The binder covered a largely helical surface of a Crp/Fnr family transcriptional regulator from Pseudomonadota, where aliphatic and methionine side chains lay among serines, threonines and a few basic residues. All structures and effects on binding described here were computed by prediction, and none was measured experimentally.

Target sequence: MLLPTQNLSDEKRKLLKLYSALSEQDKLSLLAFAEFLLQRSVPDAEENKPTQLPEPKPIPRPEGESVVGAIKRLSESYHMLERSALLTETSSLMTAHVMHGRSAAEVIDELEALFKRHYEELVSTLREQ

Starting design, a 74-residue minibinder: DKKEFKKLFKLLKKLMKKAGVENAEEAVDLLEEFFELWYEYAENDPEAYRYFEKFFKKIYRSLEKRKKRKKKKR

Co-folded model of the target and the binder:
């Protein structure tokens, strides 16, 4: 189906065509540059953060918890931790549960140790200053 | 863009069944639940989106290897 195209529609179609033809590395570069342009429109003001870390929120572990439920609970308990760092390792544990048959209880124990280790590393880093 | 991820999970289910993954429906349901958890974070953190892309690529590659082993058995 051919639609009459406006300049914006044409530019979107052209952009998608170019994006599709790019290598994976060049796709990533294009997306990073687009995000940079968006950031330029927003004032930059994140330098005045409190240095005191909140302590983990105590949330009890329910009986029969699912692996995803545990990730939700631990993410809420350790809300100060960087999500991207946790995503890599929680994805690995999820794969072990789903693809390799590790039990939910075993994986949840490892998730708890994972979140606690990241918290202790963060606190240790801040104490060095 | 949730609609596109639903299509992805339907495709994953079919691929897991073809690769001979037992409990493919349970596995995909758990992966979908995992994704929905992190999708909320991805809306607030654009770097998390790229990590999801890598995660699904890993699963897809693992299923392709498993499917190719299954074809050799024929």
């Amino acid at each position: 189906m051919l639609l009459p195209t406006q300049n914006l529609s044409d530019e979107k179609r052209k952009l998608l065509k170019l994006y599709s033809a790019l290598s994976e590395q060049d796709k990533l570069s294009l997306l990073a540059f687009a995000e940079f342009l968006l950031q330029r429109s927003v004032p930059d003001a994140e330098e005045n953060k409190p240095t005191q870390l909140p302590e983990p929120k105590p949330i009890p572990r329910p009986e029969g918890e699912s692996v995803v439920g545990a990730i939700k609970r631990l993410s809420e308990s350790y809300h100060m931790l960087e999500r991207s760092a946790l995503l890599t390792e929680t994805s690995s544990l999820m794969t072990a549960h789903v693809m390799h048959g590790r039990s939910a209880a075993e994986v949840i124990d490892e998730l708890e140790a994972l979140f606690k280790r990241h918290y202790e590393e963060l606190v240790s880093t801040l104490r060095e200053q | 863009d949730k609609k596109e991820f639903k299509k992805l999970f339907k495709l994953l289910k079919k691929l897991m069944k073809k690769a001979g993954v037992e409990n493919a429906e349970e596995a995909v349901d758990l992966l979908e639940e995992f994704f929905e958890l992190w999708y909320e974070y991805a809306e607030n953190d654009p770097e998390a989106y790229r990590y999801f892309e890598k995660f699904f690529k890993k699963i897809y590659r693992s299923l392709e290897k498993r499917k190719k082993r299954k074809k050799k058995k024929r």

The binder's second helix lay across target residues V68, I71, K72, S75, R83, L87, T90, S91, M94 and V98, while its third helix met target L87, T88, S91 and M99. Each mutant was made from, and compared with, the incumbent, meaning the best design up to that point.

The first mutant, A27Y/F34A/A48I, ranked far worse than the starting design. Binder F34 had rested against target I71, T90, S91 and M94, whereas A27 and A48 only grazed target V98 and L87. The mutant could not be placed reliably on the target. Loss of the aromatic ring was a plausible cause, although the two enlarged side chains may have contributed.

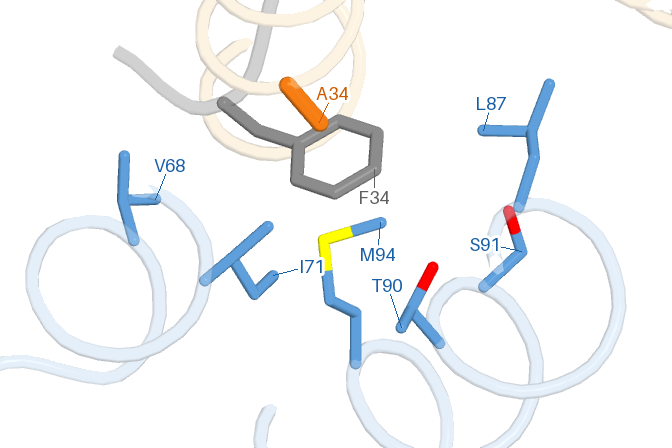
F34A beside target I71, T90, S91 and M94, with the old side chain in gray, the new one in orange and target residues in blue. Only one of the repeated predictions is pictured each time, with dashes for its possible hydrogen bonds; the text goes by what most predictions agree on, which may be fewer bonds.

L31R/W38Y sharply decreased predicted affinity. Binder L31 had contacted target V98, and W38 had spanned target I71, R83, L87 and T90. No dependable complex was obtained, perhaps because one mutation brought a charge to a nonpolar contact while the other shrank a broad ring.

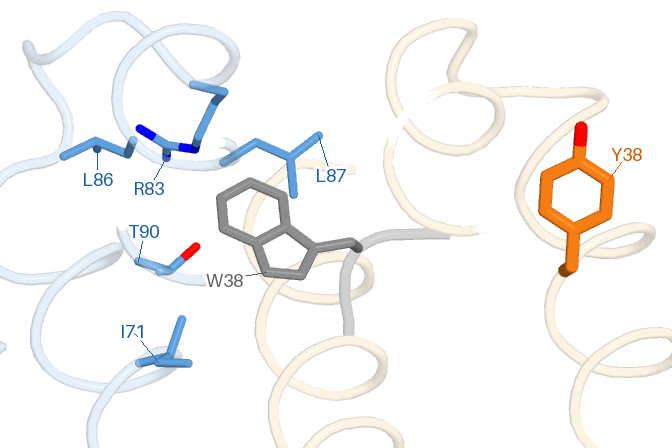
W38Y, overlaid on the earlier design's pose, with target I71, R83, L87 and T90.

With A27D/A48K, the rank was essentially unchanged, and the starting design was retained. The longer side chains made fuller contact than the alanines had, D27 with target V98 and K48 with target L87. Both positions apparently tolerated charge, as is common at the rim of an interface, where charged groups can remain hydrated.

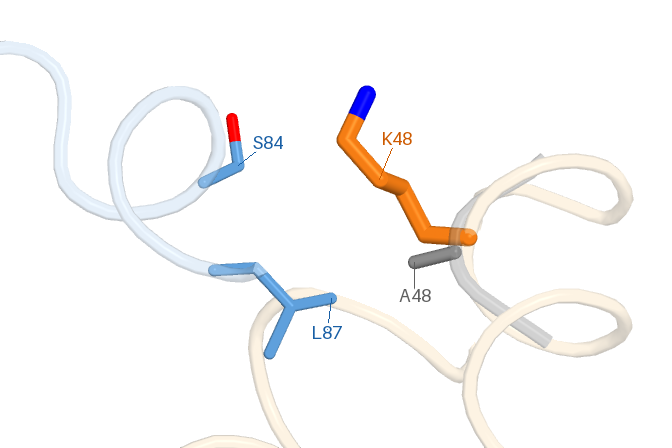
A48K near target S84 and L87, with the old binder overlaid on the new pose.

L31A/R50Q/F55L ranked much lower. It shortened the binder side chains that had met target V98 (L31) and S91 (F55), and its placement became uncertain. Since binder R50 had no consistent target contact, the loss of hydrophobic bulk at the other two positions was the likelier explanation.

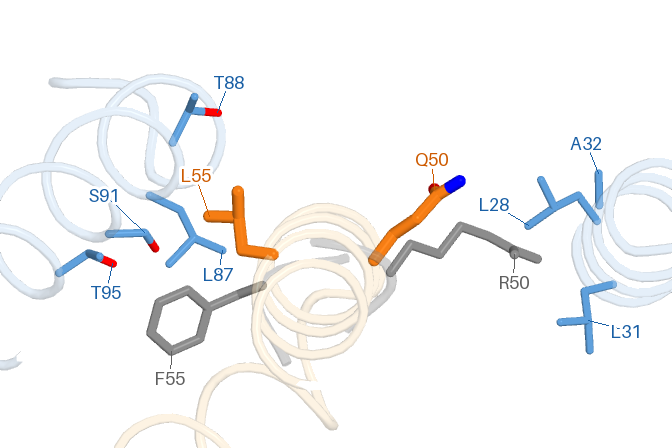
F55L and R50Q, overlaid on the earlier design's pose, with target residues including L87, T88, S91 and T95.

Predicted affinity also decreased steeply for F34A/R50V. Here the ring that had covered target I71, T90, S91 and M94 was removed alongside a mutation outside the contact surface, and again no reliable binding mode emerged. This strengthened the case that binder F34 was an anchor, without excluding an effect of valine on the third helix.

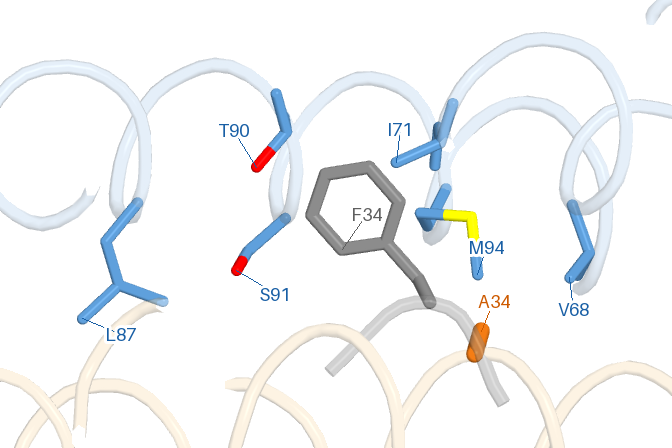
F34A among target V68, I71, L87, T90, S91 and M94.

E33Y/F34V/Y41E ranked far below the starting design. Binder E33 had touched target V68, and Y41 had leaned on target S75 and R83, but the mutant's contacts could not be assigned with confidence. Valine kept position 34 hydrophobic yet probably lacked the reach of phenylalanine. Any attraction between the new glutamate and target R83 did not compensate.

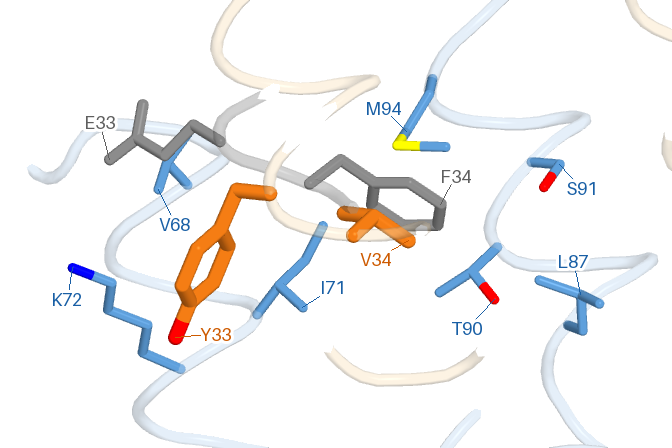
F34V and E33Y with target V68, I71, K72 and M94.

F55Y/L63Y ranked better and became the incumbent. Binder Y55 preserved the contact that F55 had made with target S91 and added hydrogen bonds to the S91 backbone and to target T95. Y63 lay against target M99, as the leucine had, and binder I59 joined it there. The added hydroxyl at position 55 suited this polar stretch of helix and offered the most direct explanation, though neither mutation was tested alone.

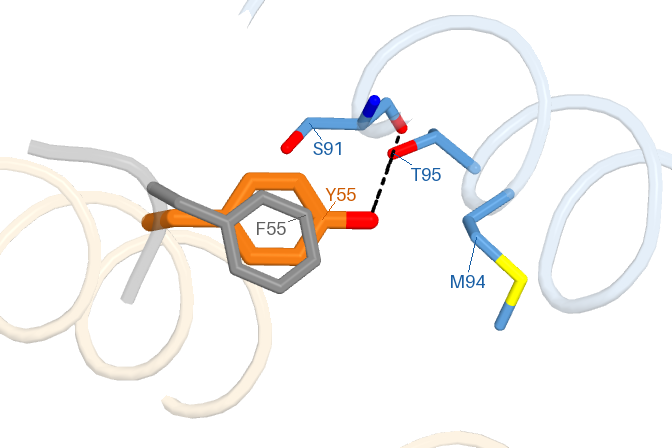
F55Y with target S91, M94 and T95.

Against this new incumbent, F34L/Y41H ranked far worse. Binder F34 had occupied the patch between target I71 and M94, and Y41 had reached target S75 and R83. With smaller residues at both positions, the complex was poorly defined, suggesting that even leucine might not replace the flat ring at 34.

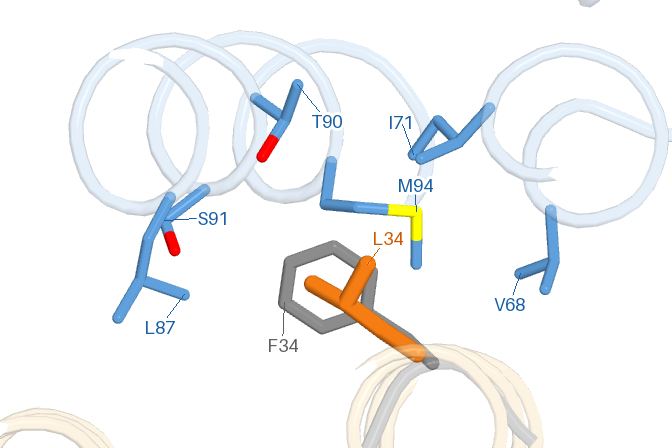
F34L, overlaid on the earlier design's pose, with target I71, T90, S91 and M94.

A large decrease in predicted affinity followed L31D/F34Y. The binder's leucine had contacted target V98 and its phenylalanine the neighboring patch around target M94, but the mutant had no trustworthy orientation. Burying a carboxylate or hydroxyl without a partner is costly, and either could have been responsible.

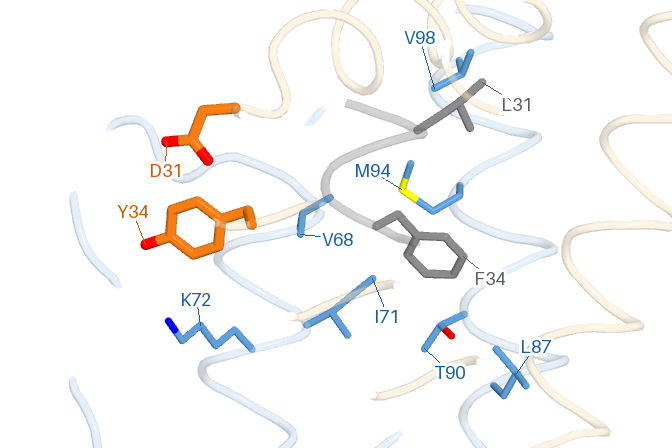
F34Y and L31D, overlaid on the earlier design's pose, with target I71, T90, M94 and V98.

A27K/K72A increased predicted affinity, and both mutations were carried forward. Binder K27 settled against target V98, which the alanine had only brushed, while binder position 72 made no consistent contact before or after. Binder Y41 exchanged its contact with target S75 for a hydrogen bond to the target S84 backbone, and binder Y51 lost a hydrogen bond to target S91. The lysine's aliphatic stem may have helped, as may alanine's preference for helices, but their effects were not separated.

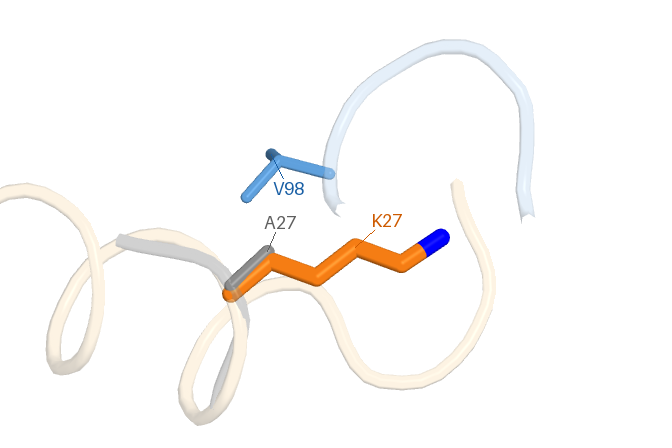
A27K beside target V98, with the old binder overlaid on the new pose.

Y51V/S62A ranked much worse. Binder Y51 had covered target L87, T88 and S91, of which valine reached only L87, while position 62 stayed at the fringe of target M99. Despite some new contacts elsewhere, binder Y55 lost its hydrogen bonds to target S91 and T95, and Y41 lost its bond to target S84. The large residue at 51 may therefore have helped position the other tyrosines.

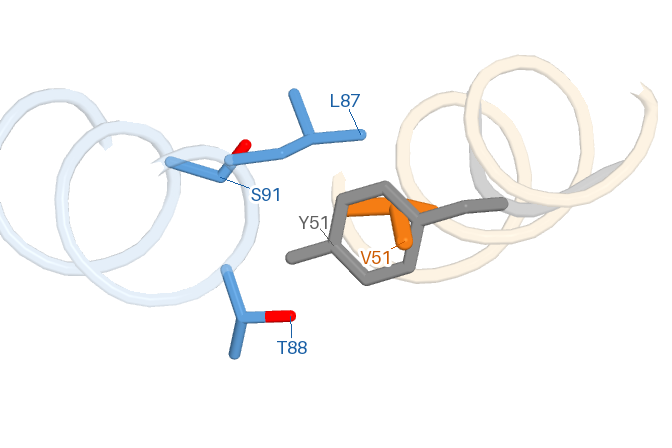
Y51V with target L87, T88 and S91.

K18Q/V21I/Y51R ranked lower than the incumbent. Binder positions 18 and 21 did not engage the target in either design, and R51 merely skimmed target S84 and L87 where the tyrosine had lain across L87, T88 and S91. That lost coverage probably outweighed a new contact between binder W38 and target T90. Binder Y41 also moved its hydrogen bond from target S84 to R83.

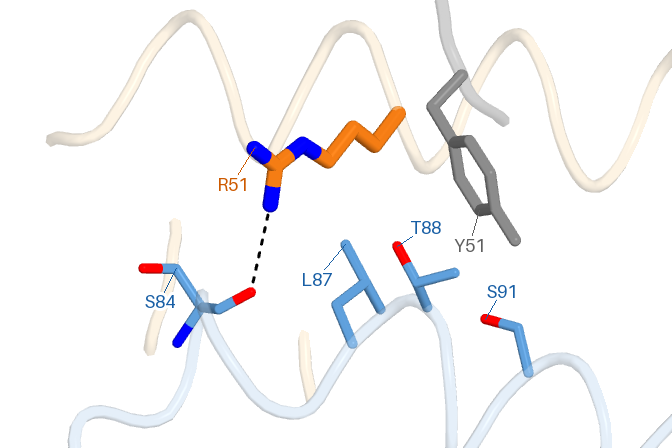
Y51R with target S84, L87, T88 and S91.

For E33F/Y41G, predicted affinity decreased greatly. Binder E33 had met target V68, and Y41 had contacted target R83 while bonding to the S84 backbone. The mutant's position on the target was unresolved. Glycine removes the side chain and tends to destabilize helices, making it a likely contributor, although the new phenylalanine could not be cleared.

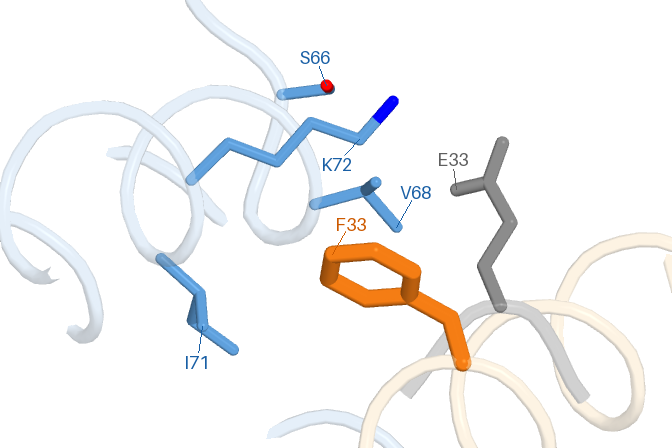
E33F near target S66, V68, I71 and K72.

L30F/L31A/Y51W likewise ranked far lower. It altered the binder's contacts with target V68 and M94 (L30), V98 (L31), and L87, T88 and S91 (Y51), and yielded no credible arrangement of the two chains. All the replacements were hydrophobic, which suggested that size and shape mattered as well as nonpolar character.

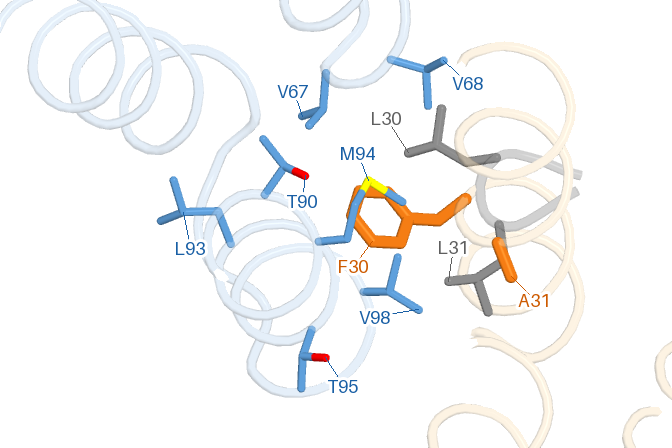
L30F and L31A, overlaid on the earlier design's pose, with target V68, M94 and V98.

K27I/Y63W ranked about level with the incumbent and was not adopted. Binder I27 still met target V98, and W63 still met target M99. Elsewhere, gains such as binder L31 against target M94 appeared to balance losses such as binder W38 against target I71. Both mutated positions thus seemed to accept quite different side chains.

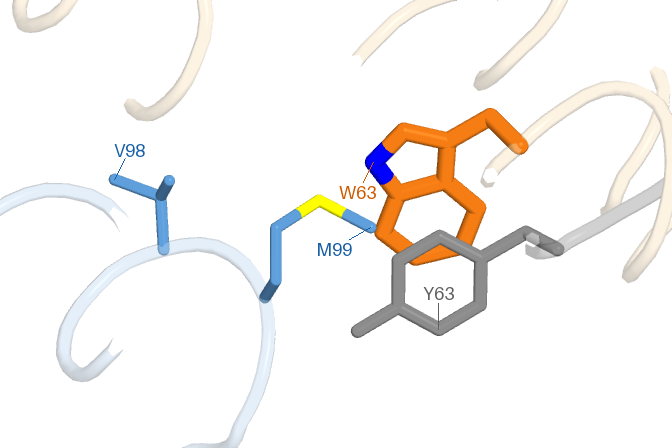
Y63W beside target V98 and M99.

A42L/Y63L/K73A ranked higher and replaced the incumbent. Binder L42 reached target R83 and S84, where alanine had made no consistent contact. The restored L63 kept the contact with target M99, and binder position 73 remained outside the interface. Binder L31, W38 and Y41 gained contacts with target M94, T90 and S75, respectively, while Y41 lost its hydrogen bond to target S84 and binder I59 left target M99. Extension of the interface by L42 was a plausible source of the gain, but it was not isolated.

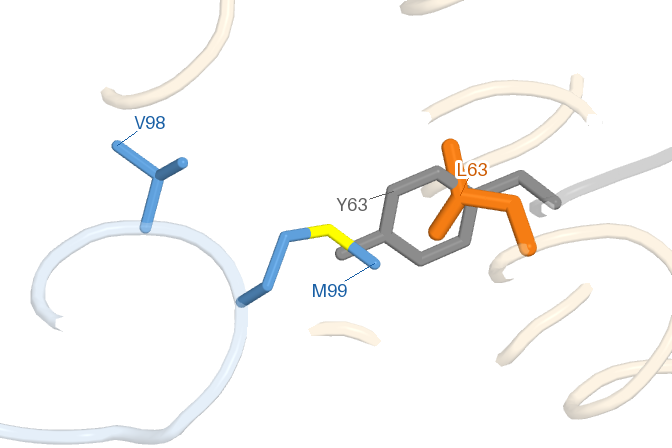
Y63L beside target V98 and M99.

Predicted affinity decreased markedly with M16L/F52I/S62Y. Binder F52 had rested on target L87, and M16 and S62 had lightly touched target M99, yet none of their replacements held a contact. Binder L30 and L31 also withdrew from target M94, while new contacts appeared elsewhere. The mutations may have shifted how the binder's helices sat together, in addition to removing the ring beside target L87.

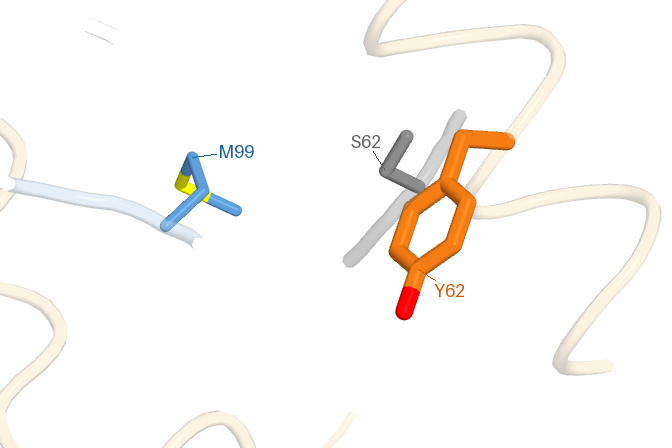
S62Y near target M99.

Y41W/Y51R/R66Q ranked far worse. Binder W41 kept the contacts with target S75 and R83 and added I71. R51 stayed on target L87 and bonded to the S84 backbone, but gave up the tyrosine's contact and hydrogen bond with target S91. Q66 scarcely reached target M99, whose backbone had accepted a hydrogen bond from R66. These losses on the third helix could explain the result, though the larger ring at 41 was not necessarily beneficial.

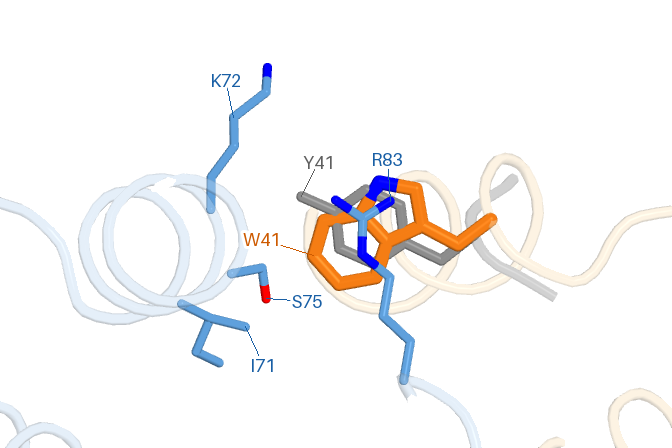
Y41W with target I71, K72, S75 and R83.

Y41L/L42V/L63F decreased predicted affinity. Binder L41 still contacted target S75 and R83, and F63 still contacted target M99, but V42 lost target R83 and only grazed S84. Binder L30 and L31 again parted from target M94. Valine is shorter than leucine and less suited to a helix, so the outcome was consistent with a role for L42, subject to the accompanying mutations.

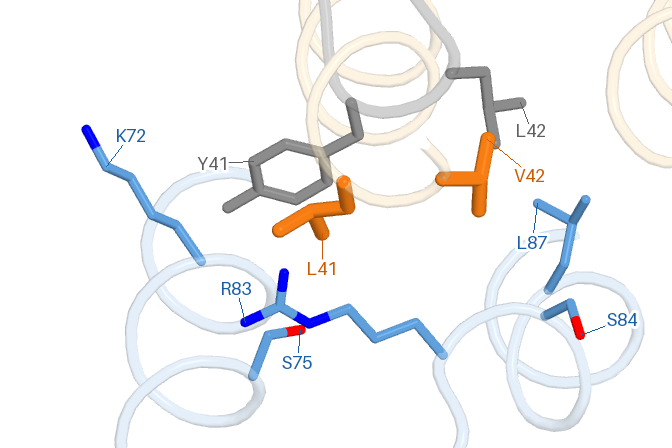
Y41L and L42V with target S75, R83 and S84.

The best design overall was the A42L/Y63L/K73A mutant, which ranked far better than the starting design and had a confidently predicted interface. Because position 63 had reverted to leucine, its net difference from the start was A27K/A42L/F55Y/K72A/K73A.

Final sequence: DKKEFKKLFKLLKKLMKKAGVENAEEKVDLLEEFFELWYEYLENDPEAYRYFEKYFKKIYRSLEKRKKRKKAAR

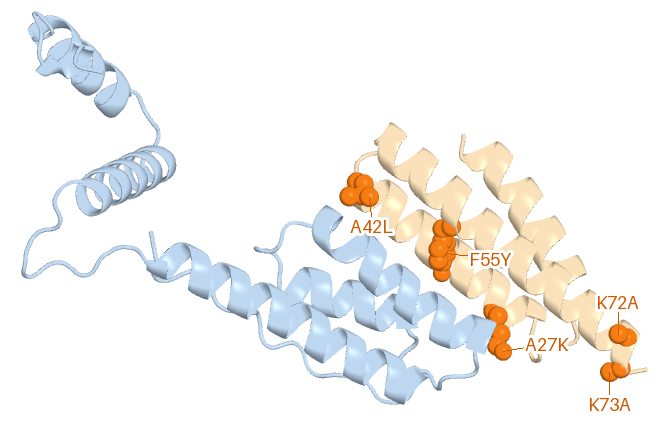
The whole final complex, with the target in pale blue, the binder in pale orange and side chains that differ from the start as orange spheres.

Taken together, the predictions favored a binder whose second helix presented an aromatic center flanked by leucines, although every assignment rested on mutations made in combination. Binder F34 covered target I71, T90, S91 and M94, while W38 spanned target I71, R83, L86 and L87 and hydrogen-bonded to T90. On one side, binder L30 and L31 covered target V68, M94 and V98. Binder L37 met target I71 and K72, and farther along, Y41 and L42 extended the surface to target S75, R83 and S84.

On the third helix, the predictions favored rings that could also form hydrogen bonds, with binder Y51 bonded to target S91 and Y55 to the target S91 backbone and T95. They were supported by binder F52 against target L87 and R66 at the target M99 backbone. Binder position 27 accepted charged or aliphatic residues beside target V98, and position 63 accommodated leucine, tyrosine or tryptophan beside target M99. The changes to avoid, as judged by predicted affinity, were replacing binder F34, W38, Y41 or Y51, shortening or charging L31, and trimming the side chains at 42, 52, 55 or 66.